# Reading substitutions at a nanobody–ferredoxin interface

The target is a 2Fe-2S ferredoxin-type domain-containing protein from Chloroflexota.

Target sequence: MPKLTIRPLNVEIEAPEGATIMAAAQAQGYYWPTTCGGEGRCTTCACLVLRGMEHLSPRGRTEERVLVEERGRQVLEQPVRLACQARVHGGDVDVEKPGVRLPFALSPSSLGLAEGEE

Starting nanobody sequence: QVQLVESGGGLVQAGGSLRLSCAASERNLLTYTMGWFRQAPGKEREFVAAIRWFSGVTDYADSVKGRFTISRDNNKNTISLQMNSLKPEDTAVYYCAAGDVRYETLRESNVDHWGQGTQVTVSS

Predicted complex (target, then binder):
């Protein structure tokens, strides 16, 4: 089973073959930042691939177009992938994505925040 | 090759503040951790602070936590180091540094690019 490591949260999760990075995280109960809900129409879900780019599906035409439209053509030379589009194949992947976290309702600290301010 | 140019050094009284800046020639800094090291006369160069360009996650040496703040400006392709509550032991040449983001921490041994340094002198 391929492993997906997510930083700075610093968790390691199972990523089934063919799952997108975002779907693998969501299957384990994590929130992944997104504005289009994983439809591949925005770059909010984008992550930086630290290791294991060769274990991800190639960018499809839609992913390339959206990345270029939002970030310019030079982004295709950088290890930036849309987590809602990049599928894990054949090995482990390490990514950097700020804002990945347990959802508010599942976090122990959320009970304190719902009852008071800090 | 990435070129790094520091600015903002100078002489300041103890308890004072300075802001250092570092401009990078490379426009795509996404794969870099950038930061500051310093070297006092007769001492080894030591880590001060780092920021991961993509995420903005920071790291600080214990000796500067709470006094120094590192930040980045994507529009200007720069990092800055705000140094508050300066002490005479902060006197050093401060170097901007850039290293591969795949290393978990920025260390002298994994820095790929150095600036030429800017002098900070803190008088009593």
């Amino acid at each position: 089973m391929p492993k997906l490591t997510i930083r700075p949260l610093n968790v390691e999760i199972e990523a089934p073959e063919g799952a997108t990075i975002m779907a693998a995280a969501q299957a384990q109960g994590y929130y992944w930042p997104t504005t289009c809900g994983g439809e591949g129409r925005c770059t909010t879900c984008a992550c930086l691939v630290l290791r294991g780019m060769e274990h991800l599906s190639p960018r499809g035409r839609t992913e390339e177009r959206v990345l270029v439209e939002e970030r310019g053509r030079q982004v295709l030379e950088q290890p930036v992938r849309l987590a809602c589009q990049a599928r894990v194949h054949g090995g482990d992947v390490d990514v950097e994505k700020p804002g990945v976290r347990l959802p508010f309702a599942l976090s122990p600290s959320s009970l304190g925040l719902a009852e008071g301010e800090e | 090759q990435v070129q790094l140019v520091e600015s903002g050094g100078g002489l300041v009284q103890a308890g004072g503040s300075l802001r250092l800046s570092c401009a990078a020639s490379e426009r795509n800094l996404l794969t870099y951790t950038m930061g500051w090291f310093r070297q006092a006369p007769g001492k080894e160069r030591e880590f001060v602070a780092a920021i991961r360009w993509f995420s903005g996650v920071t790291d600080y040496a214990d000796s500067v936590k709470g006094r120094f703040t590192i930040s980045r400006d994507n529009n200007k392709n720069t990092i800055s180091l705000q140094m508050n509550s300066l002490k005479p032991e902060d006197t050093a040449v401060y170097y901007c540094a850039a290293g591969d983001v795949r290393y978990e921490t920025l260390r002298e041994s994994n820095v790929d690019h150095w600036g030429q340094g800017t002098q900070v002198t803190v008088s009593s």

All structures and binding outcomes described here are computed predictions, not measurements.

## Step 1: Y103S

Problem: In the starting nanobody, which is the first parent, Y103 lies in CDR3 and makes no consistent contact with the target. What does Y103S do?

Solution: The variant is inferior by the score, and the parent stays. It cannot be placed on the target with confidence. The contacts do not explain this, although the tyrosine may support the shape of its own loop.

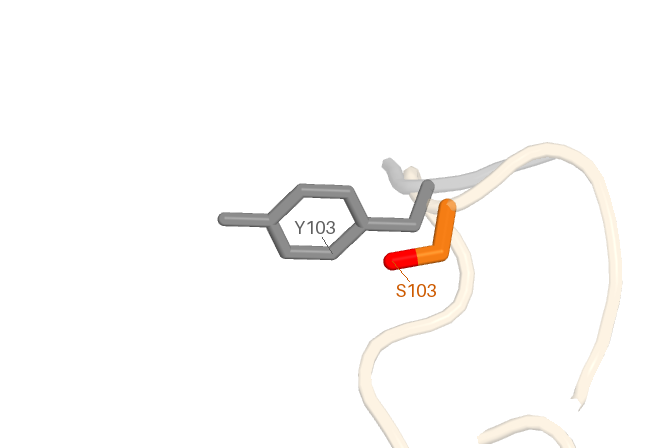
Y103S, with the old side chain gray and the new one orange; target residues, blue in other close-ups, are too distant to appear. In every panel, a dashed line is a polar contact in that particular model; some don't hold up in repeat predictions, and the text doesn't count them.

## Step 2: T33V

Problem: Binder T33, in CDR1, has no regular partner on the target. Does exchanging its hydroxyl for a methyl through T33V matter?

Solution: The two designs are about level by the score, so threonine remains. Valine finds no regular partner either, which may be why this similarly sized substitution is tolerated.

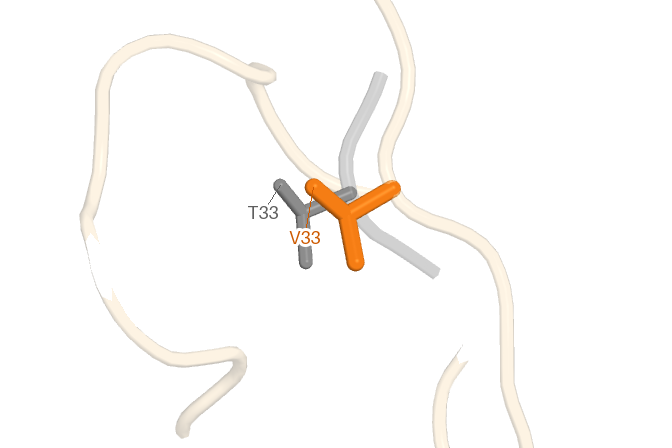
T33V, with no target residue near enough to draw.

## Step 3: F54R

Problem: In CDR2, F54 rests against target C47, L48, E96 and P98. How does F54R compare with the parent?

Solution: It is far inferior by the score and is discarded. No reliable binding arrangement emerges. Although target E96 is acidic, this patch probably suits a flat, nonpolar ring better than a flexible, charged chain.

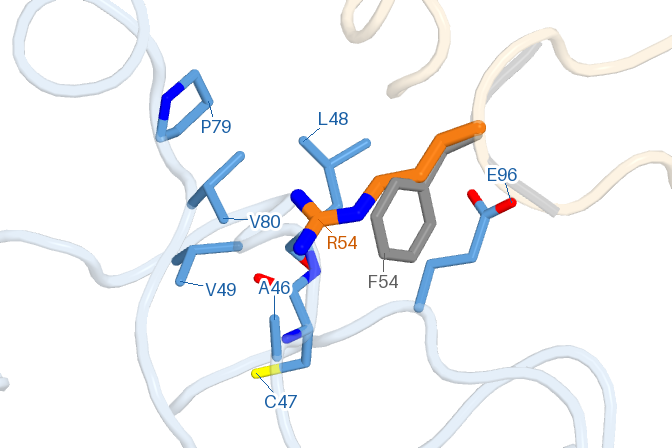
F54R laid onto the parent's pose, near target C47, L48 and E96.

## Step 4: R102P

Problem: R102 in CDR3 touches target L50 and forms a backbone hydrogen bond to target R51. What follows from R102P?

Solution: By the score, proline is inferior, and arginine stays. The variant's position on the target is uncertain. Proline removes the long, charged side chain, lacks a backbone NH and constrains the loop, any of which could contribute.

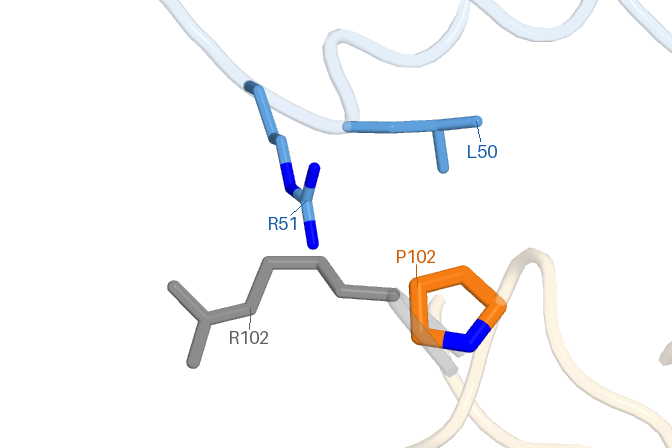
R102P beside target L50 and R51.

## Step 5: V57I

Problem: V57 in CDR2 lies against P8, in a target loop. What is the effect of adding one carbon with V57I?

Solution: The variant is superior by the score and becomes the parent. I57 still meets target P8, while binder R102 gains a backbone hydrogen bond to target R7. The larger nonpolar side chain may fit the proline ring more snugly, and the new bond may also help.

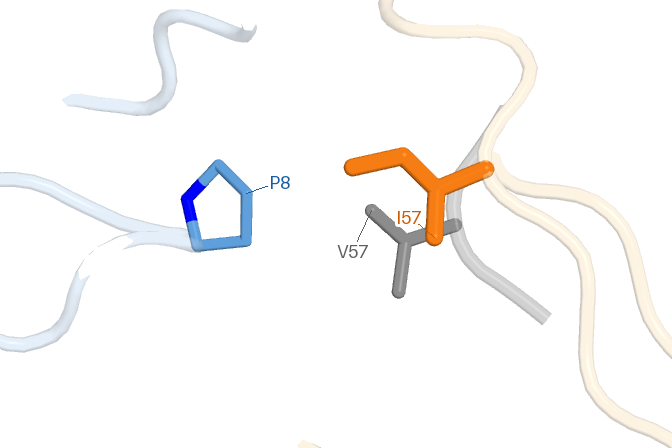
V57I next to target P8.

## Step 6: N28Y

Problem: N28 in CDR1 contacts target Q78. How does N28Y fare in the parent carrying I57?

Solution: It is roughly equal by the score and is not adopted. Y28 contacts target Q74 instead, and binder R102 loses its backbone hydrogen bond to target R7. The substitution appears to trade contacts without a net benefit.

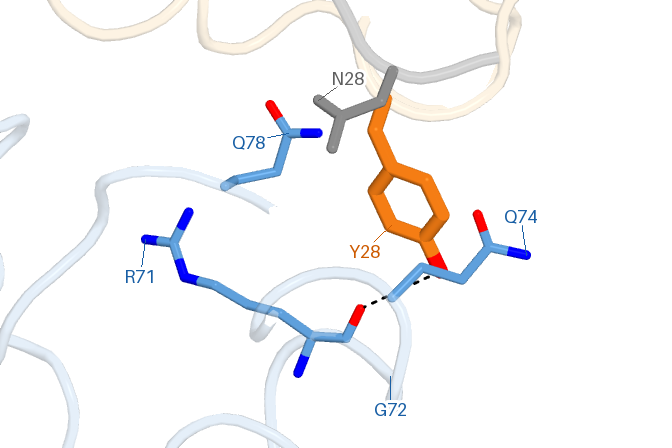
N28Y near target R71, G72, Q74 and Q78.

## Step 7: R102Y

Problem: In CDR3, R102 now lies against target L50 and R51, with a backbone hydrogen bond to target R7. What happens with R102Y?

Solution: Tyrosine is inferior by the score, leaving the parent in place. Y102 keeps all those contacts, so they do not account for the result. Since proline also loses to arginine, charge or flexible reach may matter here.

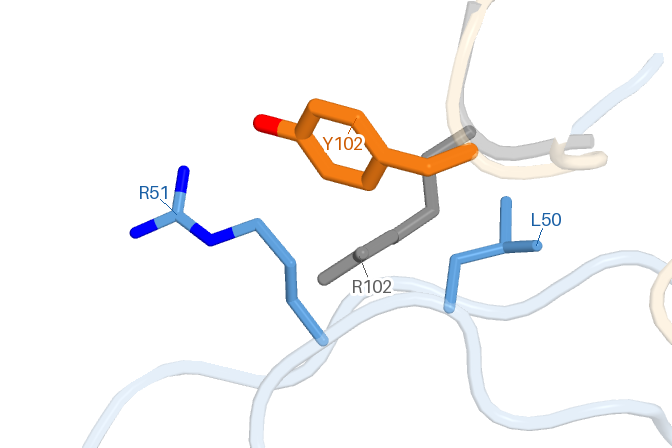
R102Y alongside target L50 and R51.

## Step 8: R52I

Problem: R52 in CDR2 forms a salt bridge with E96, on a target strand. How does the design respond to R52I?

Solution: The result is far inferior by the score, so R52 is retained. The complex can no longer be modelled confidently. Short, uncharged isoleucine cannot pair with the glutamate, and losing that attraction is the likely cause.

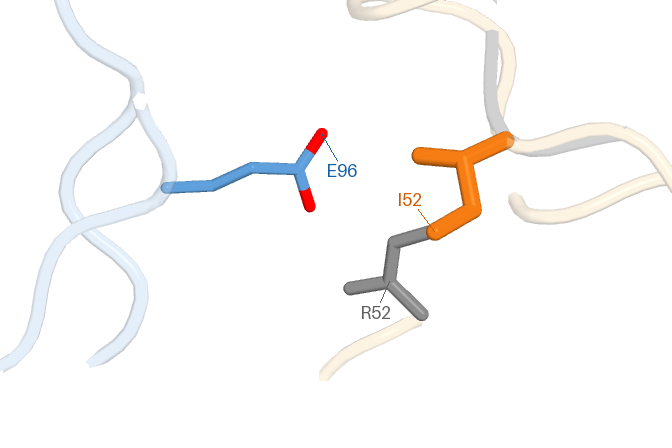
R52I laid onto the parent's pose, with target E96.

## Step 9: L30D

Problem: L30 in CDR1 leans on target Q78. What comes of L30D, which replaces a hydrophobic side chain with a short acidic one?

Solution: Far superior by the score, this variant becomes the parent. D30 forms a salt bridge with R71 on a target helix, and the binder shifts position. Binder T31 gains contact with target Q78, and binder F54 with target K97 and P98. Meanwhile, binder N28, S55 and V101 lose contact with target Q78, P98 and L50, respectively. The new charge pair plausibly anchors a better overall fit.

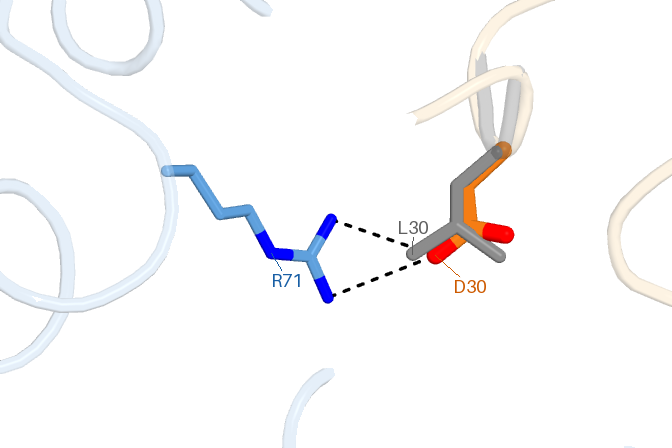
L30D and target R71, with the old binder laid onto the new pose.

## Step 10: S55Y

Problem: The parent now carries D30 and I57. Its CDR2 residue S55 touches target P8 and E96, hydrogen bonding to E96 through both backbone and side chain. What does S55Y do?

Solution: It is far inferior by the score, and serine stays. The variant has no dependable placement on the target. Tyrosine keeps a hydroxyl but holds it beyond a bulky ring, probably crowding the site and disrupting serine's close hydrogen bonds.

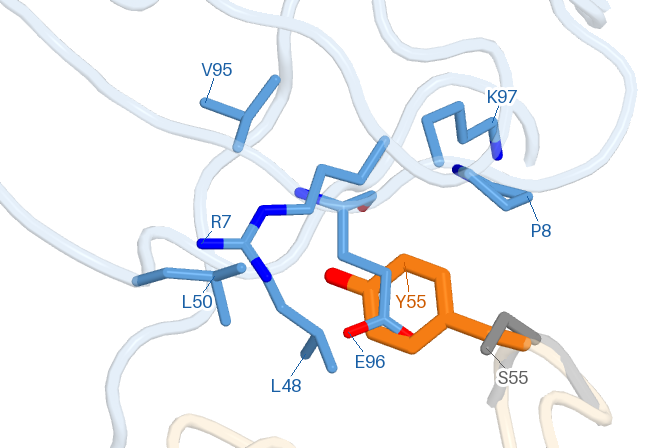
S55Y laid onto the parent's pose, among target residues including R7, P8, E96 and K97.

## Step 11: F54L

Problem: F54 in CDR2 now contacts target C47, L48, E96, K97 and P98. How does the hydrophobic substitution F54L compare?

Solution: By the score, leucine is far inferior, and the parent is kept. L54 reaches only target L48 and P98. Hydrophobicity alone seems insufficient, as the smaller, branched side chain covers less of the patch than the ring does.

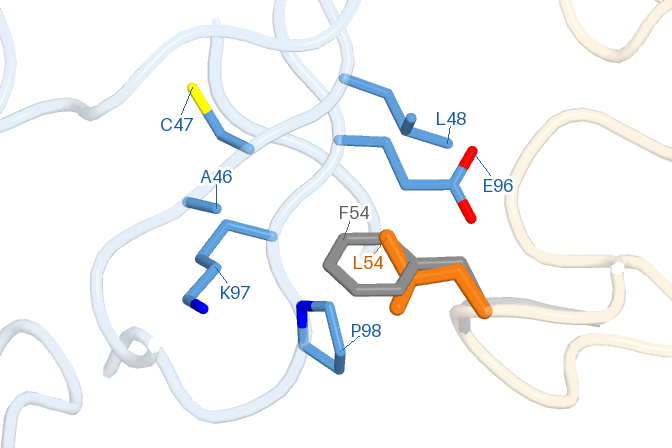
F54L with target C47, L48, E96, K97 and P98.

## Step 12: T31S

Problem: T31 in CDR1 sits against target Q78. T31S keeps its hydroxyl and removes a methyl group, with what result?

Solution: The variant is far inferior by the score and is set aside. S31 still touches target Q78, but binder S55 exchanges target P8 for P98, and binder R102 loses target P79. The methyl may help seat the wider interface, though these modest changes do not fully explain so large a drop.

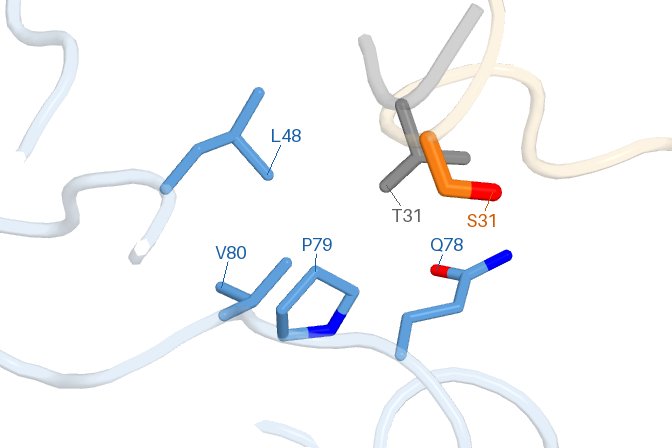
T31S near target L48, Q78, P79 and V80.

## Step 13: R52E

Problem: In CDR2, R52 lies against target E96 and forms a salt bridge with it. What is the outcome of reversing the charge with R52E?

Solution: Glutamate is far inferior by the score, so arginine remains. The binding geometry becomes uncertain. As with isoleucine, the missing salt bridge is the probable cause, and repulsion between the two acids may add to it.

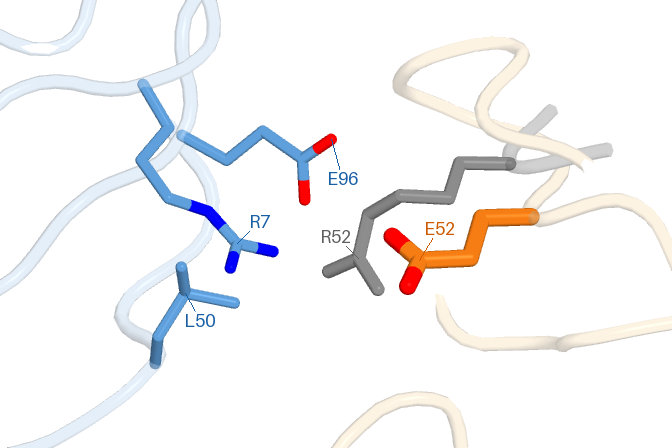
R52E with target R7, L50 and E96.

## Step 14: F54M

Problem: The ring of CDR2 residue F54 spans target C47, L48, E96, K97 and P98. What happens when F54M supplies a flexible, nonpolar chain?

Solution: This design is far inferior by the score, and F54 stays. Like leucine, M54 keeps only target L48 and P98, although binder N28 gains contact with target R71. Together, the arginine, leucine and methionine results suggest that the patch favors a broad aromatic face.

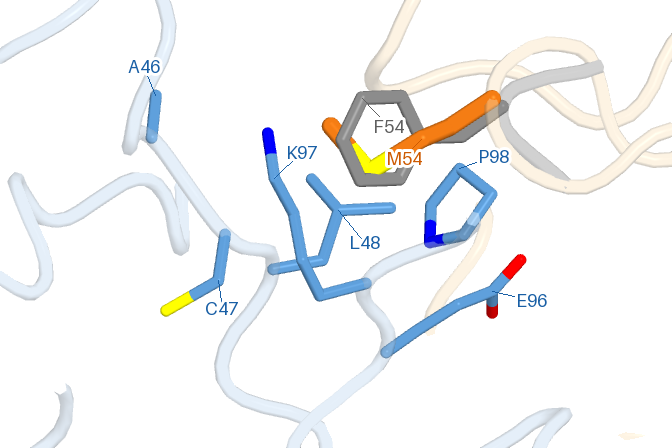
F54M beside target C47, L48, E96, K97 and P98.

## Step 15: N28Y

Problem: In the parent carrying D30 and I57, CDR1 residue N28 only grazes target R71. How does N28Y fare in this setting?

Solution: Here it is superior by the score and is carried forward. Y28 rests against target E70 and R71 and hydrogen bonds to the backbone of E70. The same substitution is neutral in step 6, so the shift accompanying L30D probably brings this part of the helix within the tyrosine's reach.

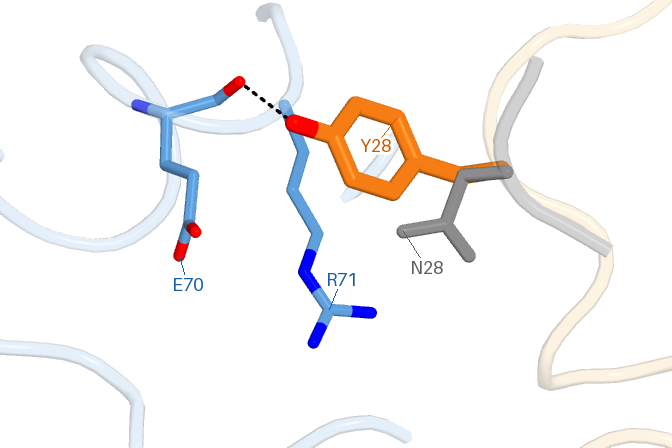
N28Y beside target E70 and R71.

## What this target wants from a binder

The best design combines N28Y, L30D and V57I. It is far superior to the starting nanobody by the score, and its interface is predicted with confidence.

Final sequence: QVQLVESGGGLVQAGGSLRLSCAASERYLDTYTMGWFRQAPGKEREFVAAIRWFSGITDYADSVKGRFTISRDNNKNTISLQMNSLKPEDTAVYYCAAGDVRYETLRESNVDHWGQGTQVTVSS

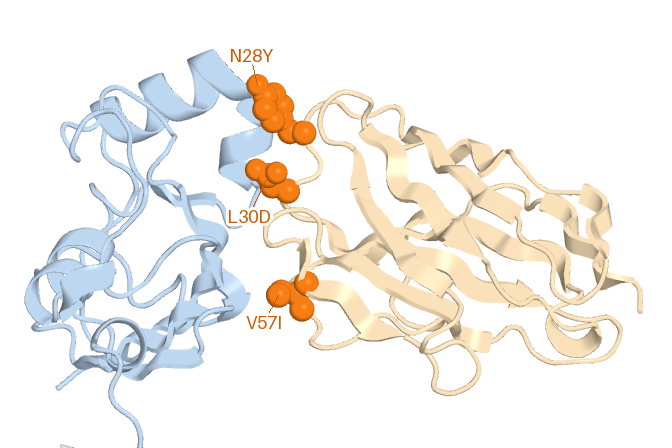
The whole final complex, with the target pale blue, the binder pale orange and the substituted side chains Y28, D30 and I57 as orange spheres.

In CDR2, the predictions favor a positive arginine at 52 to pair with target E96 and a small serine at 55 to hydrogen bond with that same glutamate. They also favor an aromatic phenylalanine at 54 across target C47, L48 and E96 through P98, and a nonpolar isoleucine at 57 against target P8.

In CDR1, they favor acidic D30 opposite target R71 and, with D30 present, Y28 against target E70 and R71. Threonine is preferred to serine at 31, beside target Q78 and P79. In CDR3, V101 contacts target L48 but is untested, while R102, against target L50 and P79, is preferred to proline or tyrosine.

The predictions most strongly disfavor removing or reversing the charge at binder position 52, replacing the ring at 54, putting a bulky ring at 55 and trimming the methyl at 31. They also favor keeping binder Y103, even though it shows no consistent contact with the target.